The target is a protein-disulfide reductase from Strongyloididae.

Target sequence: MNVQKLVNDVDLYRGEENEGKGSSILKGHVVGLYFSAGWCGPCRQFTPKLKRFYENVKKEGKKFEIIFISVDREKEDCFEYYEEKMGKWLMMDYNLDDAQSLKEQCSIQTIPSFKIVKSDGTIVVEDARSAVVDEGSDNPLALFEKWEQYAF

Starting minibinder sequence: SPTSRREARRAIVDGIADEEYLEGTMYLFKVNEEDQARLRRLLERLRRNPEDEEAFQRLKEVFERTGISFEGFVRNHAEAYGVSEEADRILR

A model of the two together, with the target as the first chain:
């Protein structure tokens, strides 16, 4: 199973709204995979920083999508976390098997984890979380443009 | 620094030992029952004495055996709790 199939061939959502197939809505975008959970203290501290970065990039008209991959243990916790803390980015439908498959394919060894991928599923930025923390506040567009170069 | 190595370790150990976080982590990484019990005992030792080096090294060993990046966990918690400058000292 590969990352492209798990995100391109499935429906993606903004909360409860079905946005359609990943292959359609991700076209032309820099794509970030965000593994996170509401039970995770470090995740709750990182999520607002990622939200600020995302909003700053999006308000400049950049094609940037983040896909929240929940590792919450219950669907209700997943939606509560998304609605209360996250930006208006995409999420996968809640599915623990799909999340575990993506975790394995992306070699996730800790959360929060944020990675930038190409359309073929290749990871081009392994530790985008640290980049957001270290660079994302002062120079969000410069950071995003680096990712654009790697993704395309 | 206003935060000693002992205080930084205590903050990180308290964060990992939080019941909701610990249960979620053990579920996510499919930690077996024996290692779950081992993690709980080691975290209890470290809460009593953050400078217990044997417990700290054994905690690292259990993490690495289960596929969890111990360095990643320490750095994520250090960042979350404002002790990032102490992370290298904690990991040594």
């Amino acid at each position: 199973m590969n990352v492209q199939k798990l995100v391109n061939d499935v429906d993606l959502y903004r909360g409860e709204e079905n946005e359609g197939k990943g292959s359609s809505i991700l076209k032309g975008h820099v794509v970030g995979l965000y593994f996170s959970a509401g039970w995770c203290g470090p995740c709750r501290q990182f999520t607002p920083k990622l939200k600020r970065f995302y909003e700053n990039v999006k308000k400049e008209g950049k094609k940037f999508e983040i896909i929240f991959i929940s590792v919450d243990r219950e669907k209700e916790d997943c939606f509560e976390y998304y609605e209360e803390k996250m930006g208006k980015w995409l999420m996968m439908d809640y599915n623990l098997d799909d999340a575990q498959s993506l975790k394995e394919q992306c070699s996730i060894q800790t959360i929060p984890s944020f990675k930038i991928v190409k359309s073929d599923g290749t990871i081009v930025v392994e530790d985008a979380r640290s980049a957001v923390v270290d660079e994302g506040s002062d120079n969000p567009l410069a950071l995003f443009e680096k990712w654009e170069q790697y993704a395309f | 620094s206003p935060t000693s190595r002992r205080e930084a370790r205590r903050a990180i150990v308290d964060g990992i030992a939080d019941e909701e976080y610990l249960e979620g982590t053990m579920y996510l990484f499919k930690v077996n029952e024996e290692d779950q019990a081992r993690l709980r005992r080691l975290l209890e030792r470290l809460r009593r004495n953050p400078e217990d080096e044997e417990a700290f090294q054994r905690l690292k060993e259990v993490f690495e055996r289960t596929g969890i990046s111990f360095e990643g966990f320490v750095r994520n918690h250090a960042e979350a709790y404002g002790v990032s400058e102490e992370a290298d000292r904690i990991l040594r």

Every structure and every effect on binding described here is predicted by computation, not measured.

## Mutant 1: G24Y/K30L

In the binder, G24 on helix 2 only grazes the target's W39 and R73, while K30, in the following loop, rests against target Q100. Predicted affinity is essentially unchanged, so the starting sequence remains the working design. Y24 now lies against W39 and R73, but L30 finds no steady partner, and binder Y21 and Y27 lose target P42 and L96, respectively. The gains and losses may cancel.

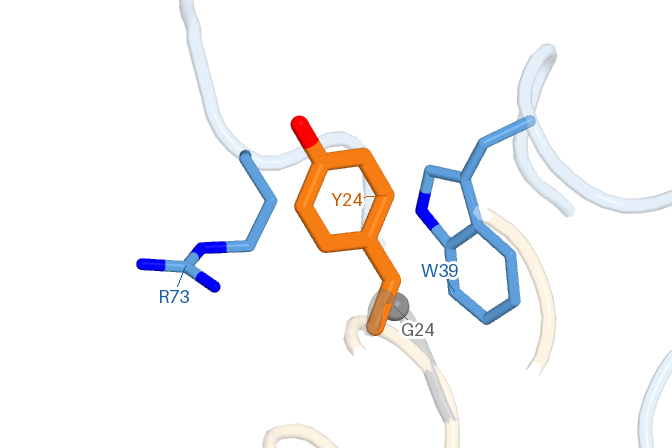
G24Y beside target W39 and R73, with the old side chain gray, the new one orange and target residues blue. The close-ups each come from a single predicted structure, whose polar contacts are dashed; a bond that most other predictions lack is treated as absent in the text.

## Mutant 2: L28Q/G72T

Binder L28, on helix 2, sits among target W39, V71, K103 and I111, and its backbone hydrogen-bonds to Q100. G72, on helix 5, just brushes target T110. The mutant ranks far lower and is dropped. It cannot be placed reliably on the target, so there are no contacts to read. A polar amide in leucine's largely hydrophobic site is a plausible cause, though this pair cannot separate the substitutions.

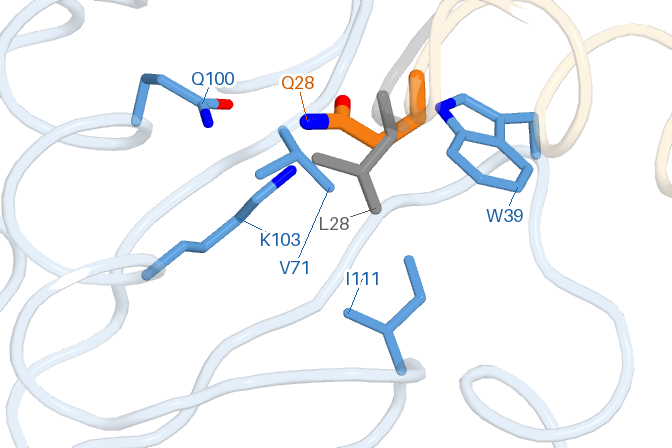
L28Q with target W39, V71, Q100, K103 and I111.

## Mutant 3: E23L/G72E

Both binder residues are marginal contacts, E23 on helix 2 with target R73, and G72 with target T110. The pair performs about like the working design in silico and is not kept. L23 has no stable contact, whereas E72 leans on T110 and hydrogen-bonds to it. Binder Y21 gains a hydrogen bond to the target's I111 backbone, and F29 reaches target I108 and T110. However, binder Y21 and L28 both lose target W39, and Y27 loses L96, which may offset the gains.

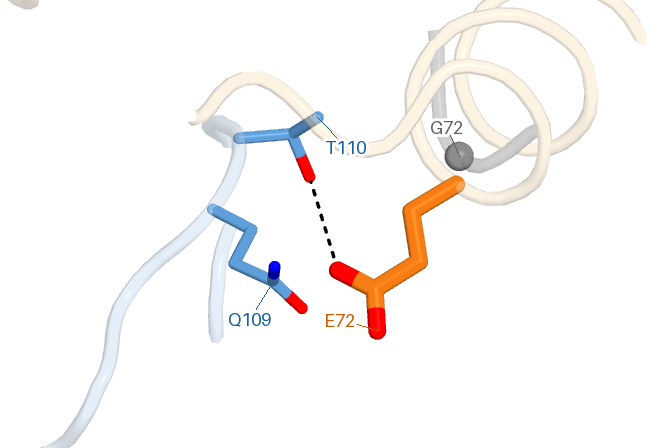
G72E near target Q109 and T110.

## Mutant 4: E79D

On binder helix 5, E79 forms a salt bridge with target R129 and touches V133. Shortening it is predicted to be tolerated, without a gain, and the working design stays. D79 keeps both interactions, suggesting that either acid can reach the arginine. Elsewhere, binder N76 settles against R129 and Y27 loses target L96.

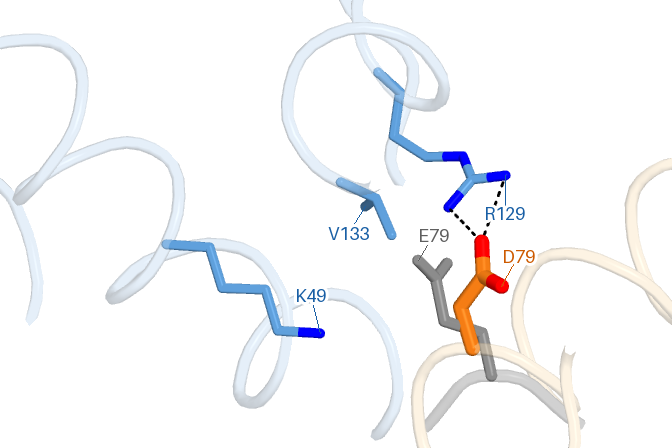
E79D with target K49, R129 and V133.

## Mutant 5: Y81F

Binder Y81, also on helix 5, makes only glancing contact with target G41 and P42. Removing its hydroxyl leaves the ranking about where it was, and tyrosine is retained. F81 has no persistent target contact, so this position probably contributes little to the interface.

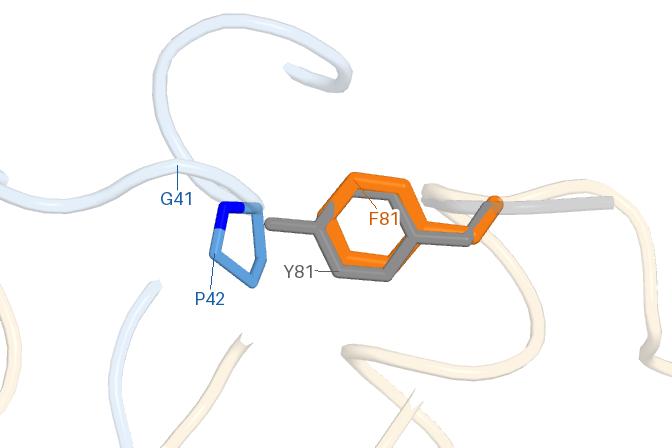
Y81F near target G41 and P42.

## Mutant 6: G72Q

Here the binder's G72, at the fringe of target T110, changes alone. By the model, the mutant is about as likely to bind as the working design, which stands. Q72 does lie against T110. There seems to be room for a long polar side chain, but little reward for supplying one.

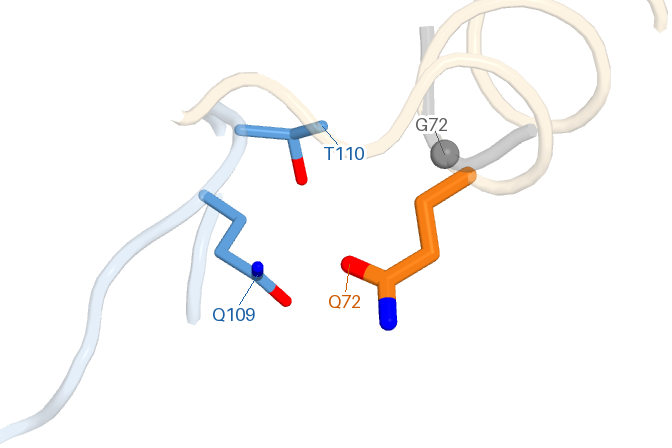
G72Q beside target Q109 and T110.

## Mutant 7: E23K

This substitution reverses the charge of binder E23, which scarcely reaches target R73. Predicted affinity holds steady, and the lysine is not adopted. K23 puts a positive charge near R73, while binder E20 forms a salt bridge with that arginine, possibly compensating. Binder E20 and L28 also lose contact with target W39, at no evident net cost.

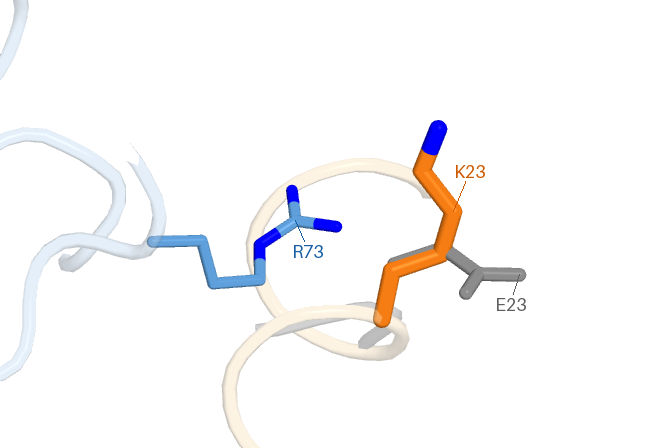
E23K and target R73.

## Mutant 8: L28H/K30Q

Binder L28 occupies the site lined by target W39, V71, K103 and I111, and nearby K30 touches target Q100. This mutant underperforms badly in silico and is discarded. H28 still meets V71, K103 and I111 but loses W39, and its backbone hydrogen bond moves from Q100 to K103. Q30 hardly reaches Q100, though binder F29 gains target T110. Since K30 was replaced without net harm in mutant 1, the likelier culprit is histidine, whose flat, polar ring may fit poorly where leucine sat.

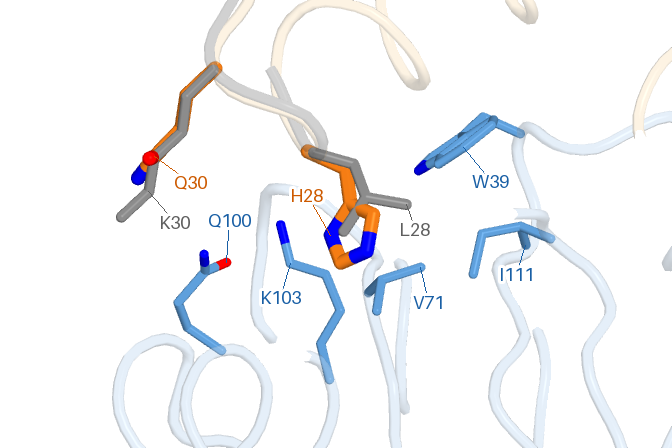
L28H/K30Q with target W39, V71, Q100, K103 and I111.

## Mutant 9: G24Q/N76D

Binder G24 skims target W39 and R73, while N76 on helix 5 hydrogen-bonds to target T110, R129 and the I111 backbone. The mutant ranks about level with the working design and is not carried forward. Q24 lies against W39. D76 trades the hydrogen bonds for a salt bridge with R129 and contact with target P42, and among other shifts binder E79 pairs with target K49. Charge pairing may make up for the lost amide.

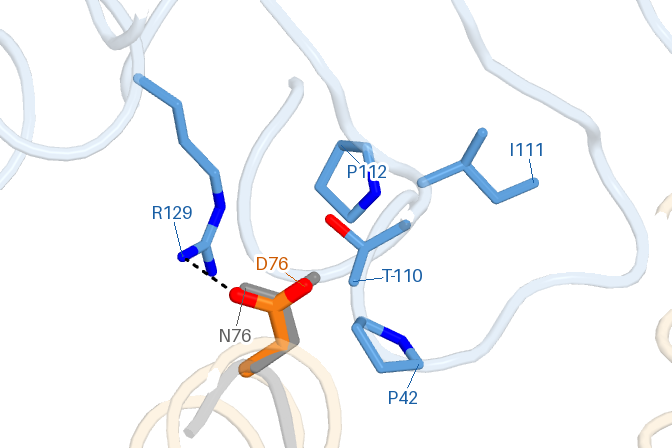
N76D among target P42, T110, I111, P112 and R129.

## Mutant 10: Y21N/F29H

These substitutions replace aromatic residues on binder helix 2: Y21 covers target W39, C40 and P42, and F29 lies against target K103 and Q109. Predicted affinity decreases, so neither is kept. N21 only skirts the stretch from W39 to P42, and H29 holds Q109 but loses K103. Reduced nonpolar contact is the likely reason, although the cost cannot be assigned to either position alone.

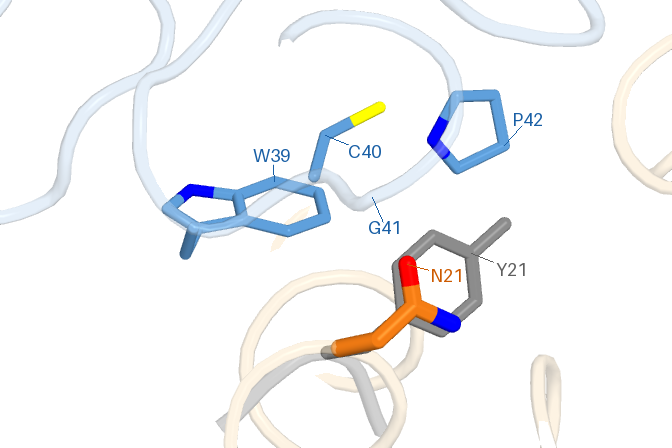
Y21N beside target W39, C40, G41 and P42.

## Mutant 11: Y21F

Binder Y21, whose ring lies over target W39, C40 and P42, loses just its hydroxyl. Predicted affinity increases, and this mutant becomes the working design. F21 keeps the same partners, while binder E79 gains a salt bridge with target K49 and K30 lets go of target Q100. The local contacts do not explain the gain by themselves. Perhaps this nonpolar patch prefers a ring with no hydroxyl to strip of water.

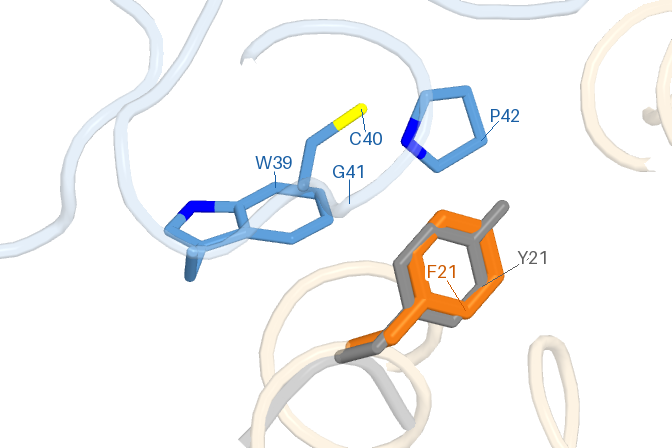
Y21F beside target W39, C40, G41 and P42.

## Mutant 12: E20D/E23S

In the new working design, E20 on helix 2 touches target W39 and forms a salt bridge with R44, while E23 grazes target R73. The shorter side chains are predicted to be tolerated but bring no advantage, so both glutamates stay. D20 loses the salt bridge and most of its contact with W39, and S23 remains at the edge of R73. These interactions appear dispensable.

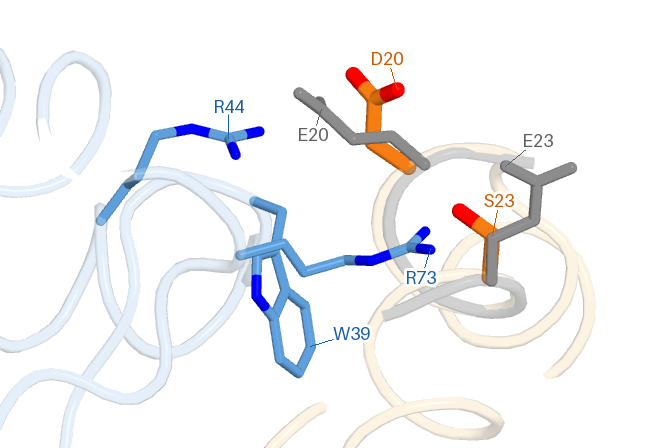
E20D/E23S with target W39, R44 and R73.

## Mutant 13: F21P/N76H

Binder F21 covers target W39, C40 and P42. N76 also touches P42 and hydrogen-bonds to target T110, R129 and the I111 backbone. By the model, this mutant is far less likely to bind, and it is set aside. No trustworthy arrangement of the complex emerges. Proline removes the aromatic ring and may distort helix 2, while histidine may be too bulky for asparagine's site. Either or both could be responsible.

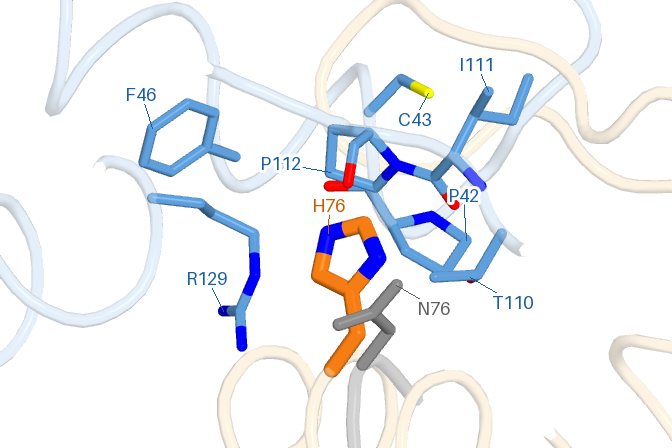
N76H, laid onto the working design's pose, with target P42, C43, F46, T110, I111, P112 and R129.

## Mutant 14: L28R/I68N

Binder L28 nestles against target W39, V71, K103 and I111, whereas the loop residue I68 only brushes target Q109. The pair is predicted to be severely damaging and is rejected. The binder's placement is too uncertain to assign contacts. Arginine would bring a positive charge into a hydrophobic site beside K103, which fits the losses in the other mutants with polar residues at 28. I68N could also disturb the binder's own fold.

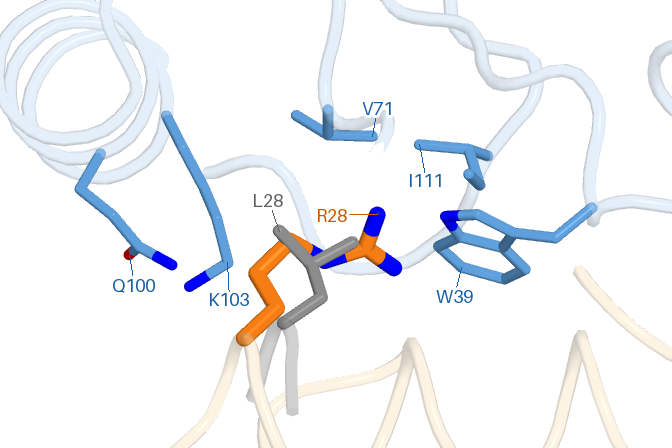
L28R, overlaid on the working design's pose, with target W39, V71, Q100, K103 and I111.

## Mutant 15: R89D

R89, on binder helix 6, has no lasting contact with the target. Reversing its charge makes no appreciable difference to predicted affinity, and the working design is unchanged. D89 likewise finds no partner, presumably because it is too far from the interface.

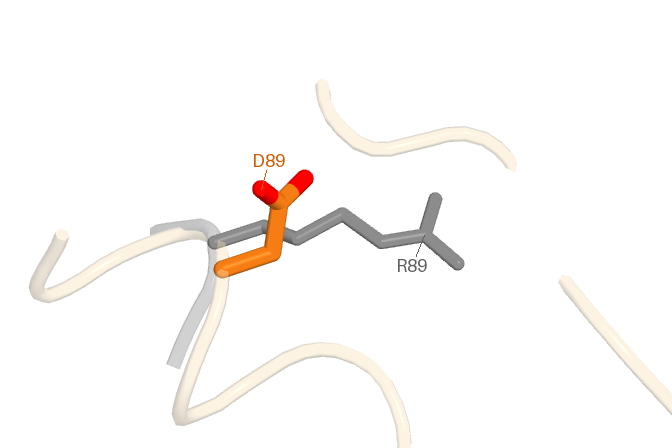
R89D, with no target residue close enough to draw.

## Mutant 16: F73L/E79D

On binder helix 5, F73 rests against target T110, while E79 now pairs with target K49 and touches V133. The mutant outperforms the working design in silico, and both substitutions are carried forward. L73 keeps T110, and D79 pairs with target R129 instead of K49 while retaining V133. Binder F29 gains target I108, and N76 gains target P112. The smaller side chains may let the binder seat more closely. E79D alone was neutral before Y21F, but F73L is not tested alone, so the gain belongs to the pair.

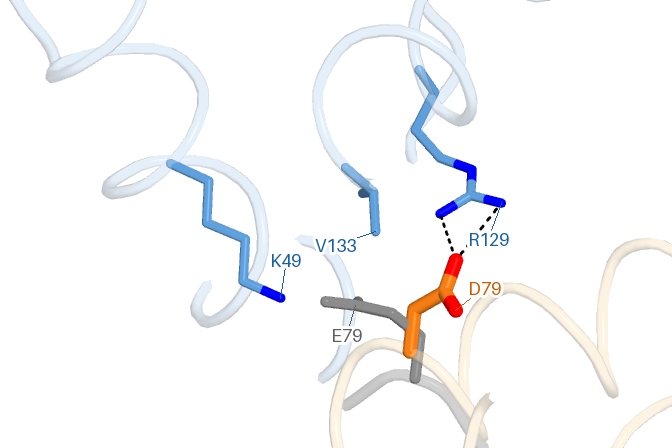
E79D with target K49, R129 and V133.

## Mutant 17: G67L

G67, in a binder loop, makes slight contact with target Q109. The leucine mutant ranks about the same and is not adopted. L67 still only grazes Q109, so the added bulk apparently finds little to hold. Binder F29 picks up target T110 without evident benefit.

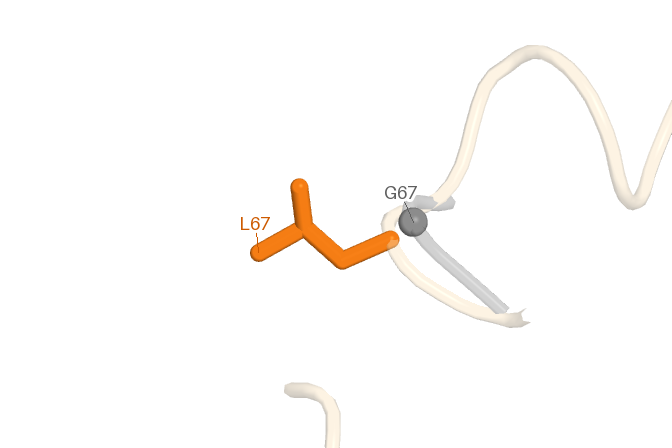
G67L, with no target residue near enough to be shown.

## The final design

The best design of the run is mutant 16, which carries Y21F/F73L/E79D. It ranks far higher than the start, and its interface is predicted with confidence.

Final sequence: SPTSRREARRAIVDGIADEEFLEGTMYLFKVNEEDQARLRRLLERLRRNPEDEEAFQRLKEVFERTGISFEGLVRNHADAYGVSEEADRILR

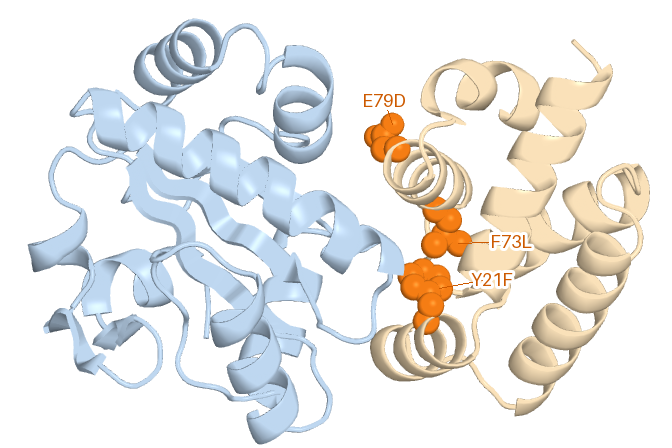
The whole final complex, with the target pale blue, the binder pale orange and the side chains of Y21F/F73L/E79D as orange spheres.

## What the target wants from a binder

The predictions favor hydrophobic anchors on binder helix 2. Position 21 does best with phenylalanine against target W39, C40 and P42. Leucine suits position 28, amid target W39, V71, K103 and I111. Alongside it, binder F29 meets target K103, I108 and Q109, and Y27 meets target R73. In the loop before helix 5, binder S69 makes a backbone-to-backbone hydrogen bond with target Q109.

On helix 5, the favored combination is leucine at 73 against target T110 and aspartate at 79 beside target R129. Position 76 suits a small polar side chain: asparagine hydrogen-bonds to target T110, R129 and the backbone of I111 and P112, and aspartate is tolerated in a double mutant. Binder H77 and A80 cover target P42, though like Y27 and S69 they are never varied.

The predictions argue against polar or charged residues at 28, and against the pairs that remove the aromatic ring at 21, with the caveat that every such loss involves a second substitution. Changes tried at binder positions 20, 23, 24, 67, 81 and 89, and long polar side chains at 72, leave predicted affinity about the same. Modest refinements of residues already in the interface fare better here than extra contacts around its rim.